User: The target is a YwpF-like protein from Bacillales: MKTFKLLQLEVQGQDLPLEDGVIINQENSRQSWLLEAFLTEDMNAFLTPLLEEQTVVHARAVISFPDNEPAPFELVVRAIKPIGERVSVLFSGKLVARRQQYAEQLLASLLAEDLSEEQLLTQFKTGMRNRPRL

The starting binder is a nanobody: QVQLQESGGGLVQAGGSLRLSCAVSGIIFSIYLMYWYRQAPGKQRELVAIIFPSGLIYYADSAKGRFTISRDNTKNTVYLQMDNLKPEDTAVYYCNAARYGTGYWGQGTQVTVSS

Here is the predicted structure of the unmutated complex.
């Protein structure tokens, strides 16, 4: 289990007003992560529906250093705890592999070519193996 | 010098209860995440519960509904209340204090649950 500082968190395109935060890589067989976000103000209208519905959300987190590229996560809100006028929010979920992002870009590139279905499948498989610059 | 001292372990019959304590000195306790882990003989150490400085709590699936983590910042102590104990809960239980890449471990306390 490894712990890191959470510096910025965007959930479903919404930047959260983060005062402090912690990311925990549980390093378990489920590849699960925990994120705690301590917010300068409550976000109940935004967060409460996500908690009640157990909505899987896409999030982007800046971890450890401000210059790090945001890491993509799929998260569920697990708990919301008021602390005076502030709020602490617990998320759980997984880090999204960058392989999916490359695959989408590769597919978009190949779809712009006038390829047969067999050529498309063959070139996609080769491209995922060799990872050419797009 | 940082010290974490677990206590409250022992032998208990299945269905019984134990309350573990971990007294912490040498850090600003209130800003540390506090963990309970356990390790059964021949198995990997596994997480049991986390209590955050904010008071948020996370339980591993094996602990949900039976175990309760709490902290008392005035006594620099974290607790694990274990109810409805089963033989598979037999392990050495460790407390851990962590803050952004820094962490300290206790020596552990033995919990043995007889059937």
């Amino acid at each position: 289990m490894k712990t890191f500082k959470l510096l910025q968190l965007e959930v479903q395109g919404q930047d959260l007003p983060l005062e402090d935060g912690v990311i925990i890589n549980q390093e378990n067989s489920r590849q699960s992560w925990l994120l705690e976000a301590f917010l300068t103000e409550d976000m109940n209208a935004f967060l409460t529906p996500l908690l009640e519905e157990q909505t899987v959300v896409h999030a982007r987190a800046v971890i450890s250093f401000p210059d790090n590229e945001p890491a993509p996560f799929e998260l569920v809100v697990r708990a919301i705890k008021p602390i005076g006028e502030r709020v602490s929010v617990l998320f759980s979920g997984k880090l999204v592999a960058r392989r999916q992002q490359y695959a989408e870009q590769l597919l978009a590139s190949l779809l712009a070519e006038d390829l047969s279905e067999e050529q498309l499948l063959t070139q996609f498989k080769t491209g995922m193996r060799n990872r050419p610059r797009l | 010098q940082v010290q974490l001292q677990e206590s409250g372990g022992g032998l208990v019959q299945a269905g019984g209860s134990l309350r573990l304590s971990c007294a912490v000195s040498g850090i600003i306790f209130s800003i540390y995440l506090m963990y309970w882990y356990r390790q059964a003989p021949g198995k990997q150490r596994e997480l049991v519960a986390i209590i955050f400085p904010s008071g948020l709590i996370y339980y591993a699936d094996s602990a949900k509904g039976r175990f309760t983590i709490s902290r008392d910042n005035t006594k620099n102590t974290v607790y694990l209340q274990m109810d409805n104990l089963k033989p598979e809960d037999t392990a050495v239980y460790y407390c851990n204090a962590a803050r952004y890449g820094t962490g300290y471990w206790g020596q552990g306390t033995q919990v043995t649950v007889s059937s």

Where does it sit?

Advisor: It lies mostly against β-strands. Target residues V22, I24, L34 and L90 form a hydrophobic patch, bordered by the N-terminal segment and by polar D20, E36, K81 and S88. The structures here are predicted, and every binding outcome is computed from them, not measured. Numbering runs sequentially along each chain, with no antibody scheme.

User: Binder L33, in CDR1, rests on target V22 and I24. After L33D, how well does the nanobody bind?

Advisor: Probably far less well than before, and no reliable pose is predicted. The likely cost is burying a charge against two nonpolar side chains.

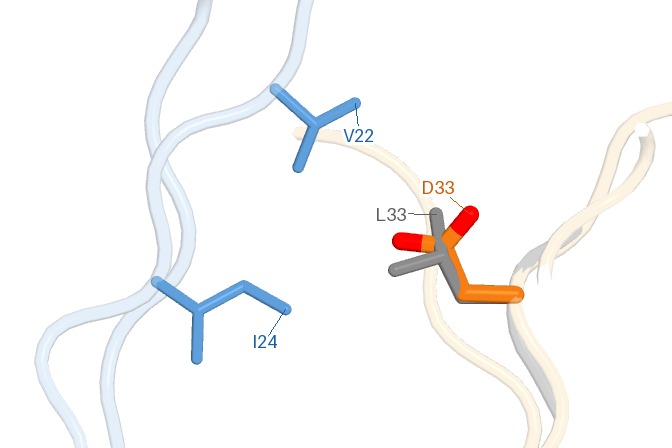
L33D overlaid on the earlier pose near target V22 and I24, with the old side chain gray, the new one orange and target residues blue. Here and below, any dashes link polar atoms that lie close in one sampled model; the text goes by what most predictions agree on, which may be fewer bonds.

User: Binder Y58 contacts target L34 and L90, and binder G101 hydrogen-bonds through its backbone to target T3. Do Y58I and G101Q together improve the design?

Advisor: It appears not; predicted binding worsens greatly, with no settled placement. Losing the ring or the glycine's backbone freedom could be responsible, but the pair can't be separated.

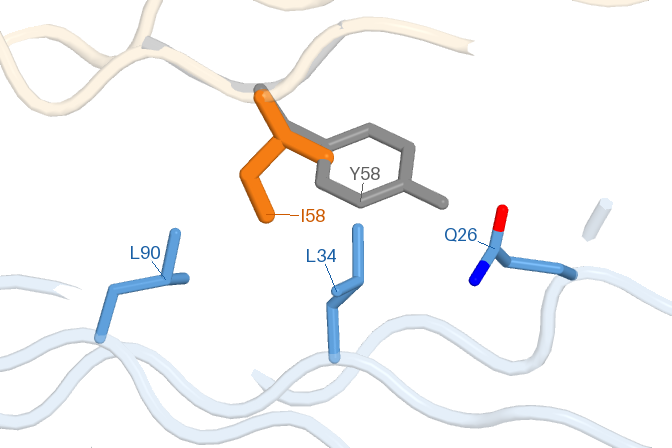
Y58I overlaid on the earlier pose, with target Q26, L34 and L90.

User: In CDR3, Y100 lies against target F4, K5 and V22, and hydrogen-bonds to D20 and the G21 backbone. Is Y100G expected to increase affinity?

Advisor: No; a large decrease is expected, and the pose becomes uncertain. Glycine offers no side chain to pack and probably loosens the loop.

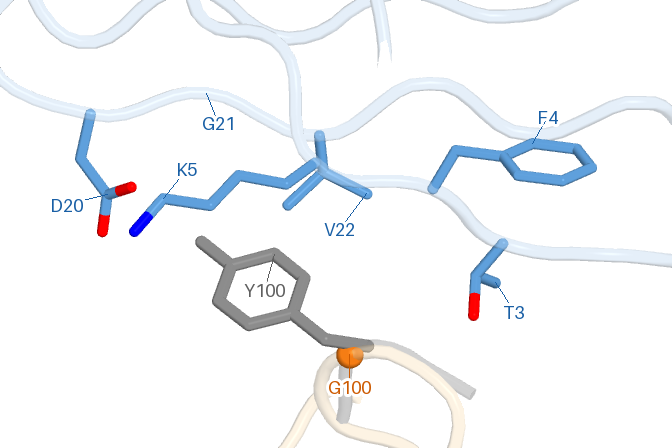
Y100G overlaid on the earlier pose, with target F4, K5, D20 and V22.

User: Say whether L33F, replacing the leucine on target V22 and I24, raises binding.

Advisor: It doesn't; it sharply lowers predicted binding and leaves no dependable pose. Phenylalanine is nonpolar but bulkier, so shape seems to matter here along with hydrophobicity.

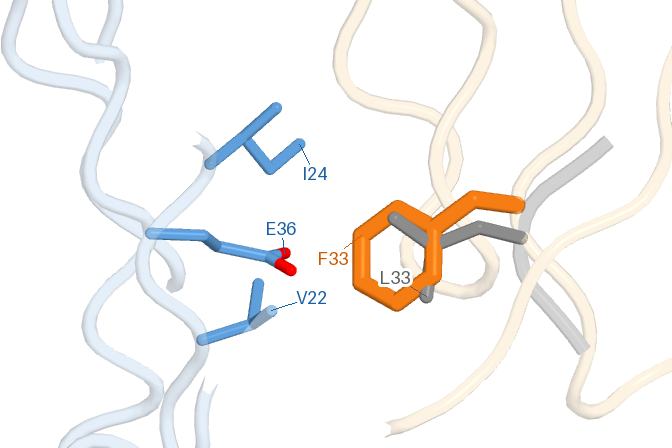
L33F beside target V22, I24 and E36.

User: True or false: Y100T, removing the ring from target F4, K5 and V22, makes a weaker binder.

Advisor: True, it is predicted to be weaker, though less drastically than with glycine. Its placement is unclear. Threonine may neither cover that surface nor hold the loop in a suitable shape.

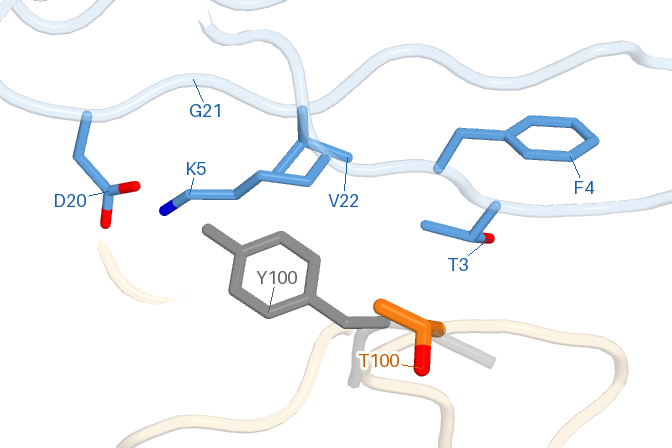
Y100T beside target F4, K5, D20 and V22.

User: F52, in CDR2, sits against target I24, E36 and L90. Is the F52I variant going to bind worse?

Advisor: Yes, far worse in the prediction, with no convincing pose. A branched side chain probably can't span those residues as the flat ring does.

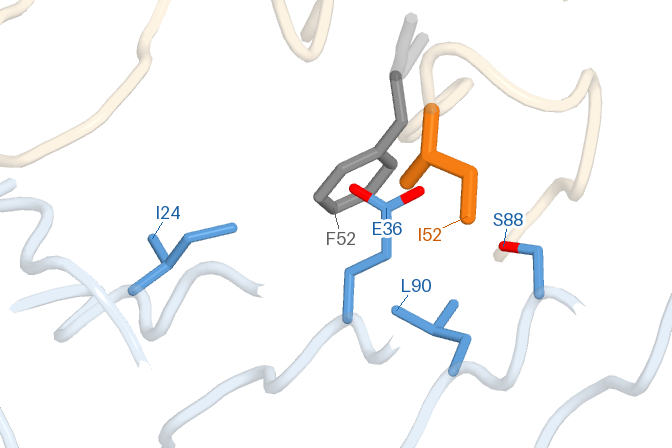
F52I among target I24, E36, S88 and L90.

User: Y100P also replaces the tyrosine that reaches target F4, K5, D20, G21 and V22. After this mutation, how well does the nanobody bind?

Advisor: Probably better than before, by the prediction, so this becomes the best design so far. P100 nestles against target T3, F4 and K5. The tyrosine's hydrogen bonds are gone, as is the one from binder G101 to target T3. Proline may more than compensate by stiffening CDR3, which glycine and threonine can't do in the same way.

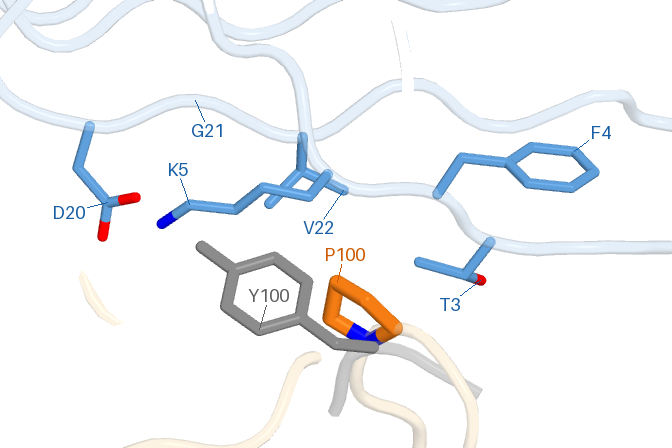
Y100P beside target T3, F4, K5 and D20.

User: With P100 carried forward, binder I57 only grazes target L90. Is the design improved by I57W?

Advisor: It appears not; modelled binding worsens. Tryptophan still just skims L90, so the contacts don't explain the drop.

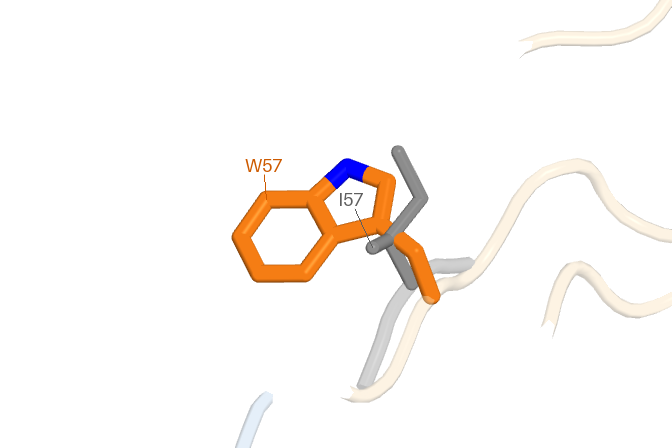
I57W, with no target residue near enough to draw.

User: Binder Y35 contacts target M1 and I24, while binder I50 brushes target I24 and L34. Are Y35W and I50Y together expected to increase affinity?

Advisor: No; a large decrease is expected, without a trustworthy pose. Two larger side chains may crowd the space around I24, though either alone could be the cause.

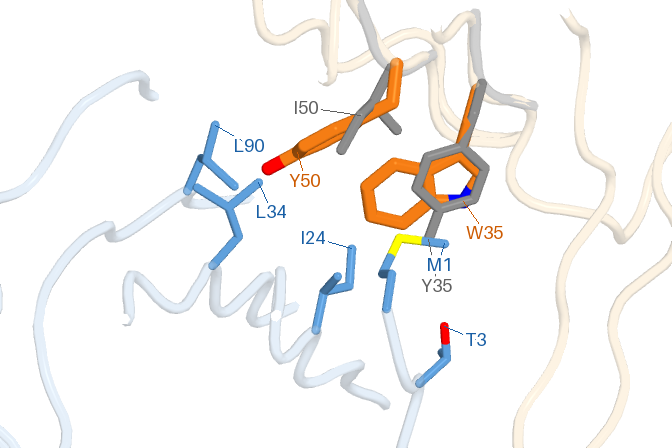
Y35W and I50Y overlaid on the earlier pose, with target M1, I24 and L34.

User: Say whether F52Y, adding a hydroxyl to the ring on target I24, E36 and L90, raises binding.

Advisor: It doesn't; computed binding falls steeply, and no clear pose emerges. The hydroxyl may lack room or be buried without a partner.

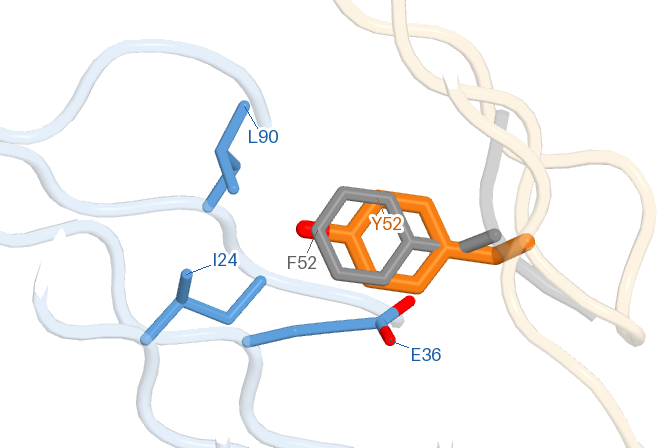
F52Y among target I24, E36 and L90.

User: True or false: I57L, at the position skimming target L90, weakens the binder.

Advisor: False; its predicted binding barely shifts. Leucine makes the same marginal contact, which probably contributes little. I57 stays.

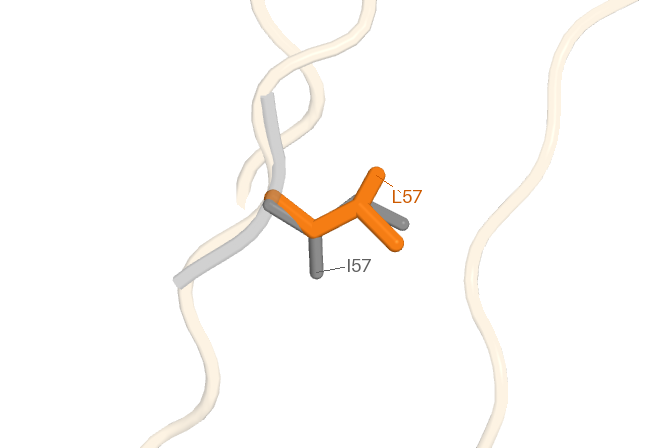
I57L, with no target residue within drawing range.

User: Binder I50 lightly touches target I24 and L34. Is the I50V variant going to bind worse?

Advisor: Yes, worse, as modelled. Valine brushes only L34, and binder L56 loses its contact with target K81. Isoleucine's extra carbon may help seat CDR2.

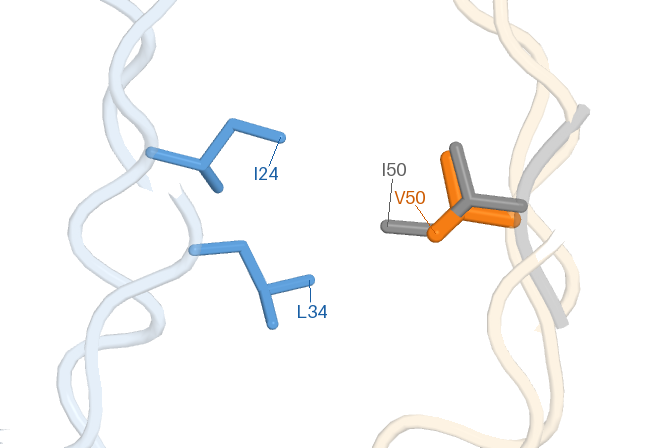
I50V near target I24 and L34.

User: Binder Y58 covers target L34 and L90. After Y58W, how well does the nanobody bind?

Advisor: Probably about as well as before, by the prediction. Tryptophan covers the same residues, suggesting that either aromatic ring serves. Y58 is retained.

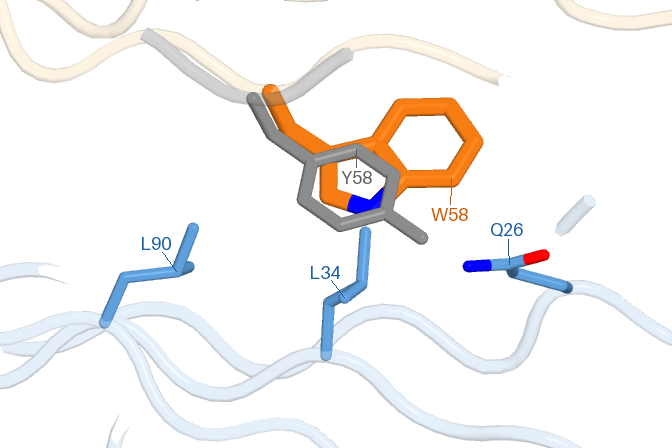
Y58W beside target Q26, L34 and L90.

User: Is the binder improved by I50D, replacing the isoleucine next to target I24 and L34?

Advisor: It appears not; predicted binding is much worse and the placement doubtful. Aspartate would probably shed water there with nothing to offset its charge.

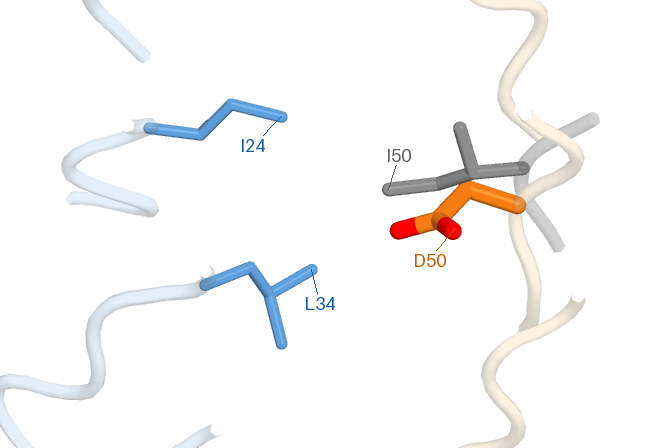
I50D near target I24 and L34.

User: Binder L56 lies along target K81, S88, V89 and L90. Is L56I expected to increase affinity?

Advisor: Yes, an increase is expected. Isoleucine keeps those contacts and adds target E36 and A79. Branching closer to the backbone seems to fit these strands more snugly. I56 joins P100 in the best design so far.

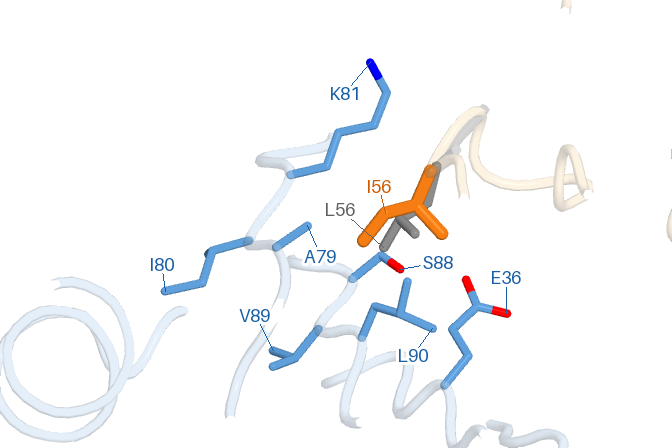
L56I among target E36, A79, K81, S88, V89 and L90.

User: Say whether F52Q, removing the ring from target I24, E36 and L90, raises binding.

Advisor: It doesn't; it greatly lowers predicted binding, leaving the pose unresolved. A flexible, polar amide is probably a poor substitute for a flat nonpolar face.

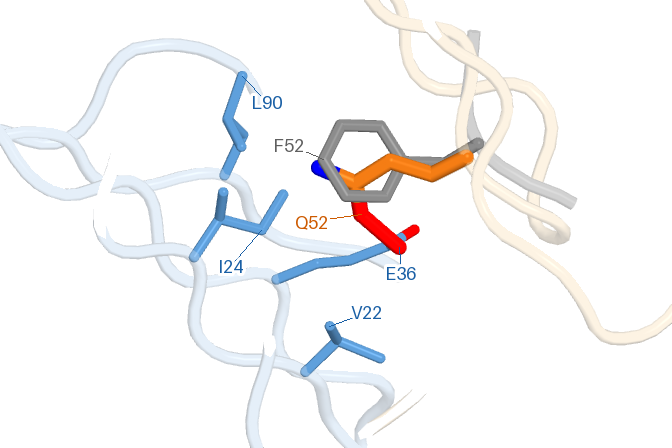
F52Q among target V22, I24, E36 and L90.

User: Binder I31 and P53 make no consistent target contact. True or false: I31A with P53R makes a weaker binder.

Advisor: False, it is predicted to be stronger, and both mutations are kept. R53 forms a salt bridge with target D20, while A31 has no lasting contact. The charge pair is a plausible cause, but neither mutation is tested alone.

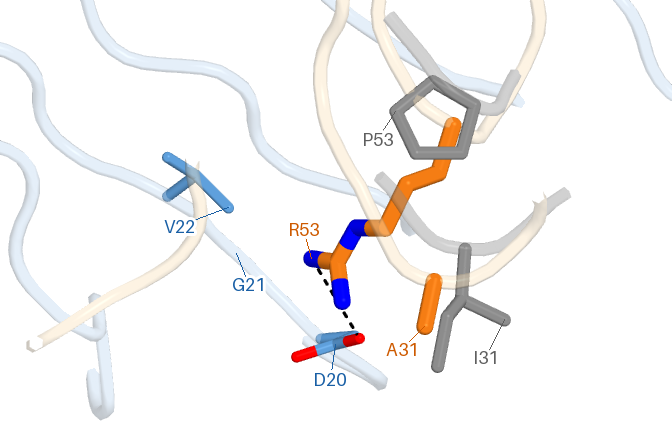
P53R and I31A, with target D20, G21 and V22.

User: Which design is best overall?

Advisor: The one carrying I31A, P53R, L56I and Y100P. It is predicted to bind far better than the start, with a confidently modelled interface.

Its sequence is: QVQLQESGGGLVQAGGSLRLSCAVSGIIFSAYLMYWYRQAPGKQRELVAIIFRSGIIYYADSAKGRFTISRDNTKNTVYLQMDNLKPEDTAVYYCNAARPGTGYWGQGTQVTVSS

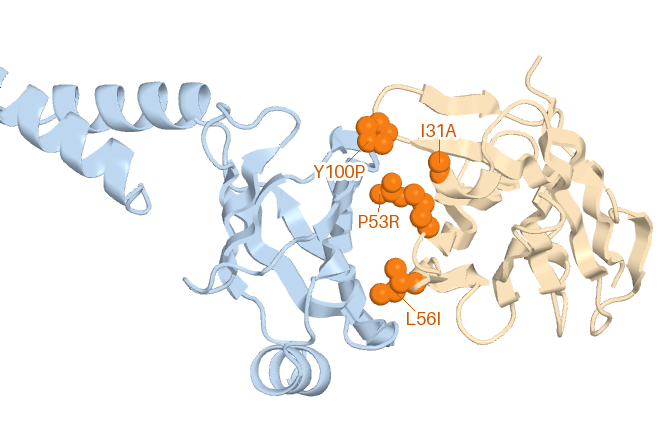
The final complex, with the target pale blue, the binder pale orange and the changed side chains as orange spheres.

User: What does this target want from a binder?

Advisor: The predictions favor closely fitted nonpolar side chains over the hydrophobic patch: binder L33 on target V22 and I24, F52 on target I24 and L90, and tyrosine or tryptophan at 58 on target L34 and L90. Isoleucine is preferred at binder positions 50 and 56.

Around that core, they favor proline at 100 against the target's N-terminal strand, and possibly arginine at 53 facing target D20. Binder Y35, Y37 and L47 cover target M1, and binder S54 hydrogen-bonds to target E36 and S88, though no variant isolates their contributions.

They disfavor aspartate at binder 33 or 50, phenylalanine at 33, valine at 50, tryptophan at 57, glycine or threonine at 100, and the pairs Y35W with I50Y and Y58I with G101Q. Every replacement tried for F52 is strongly disfavored, even tyrosine.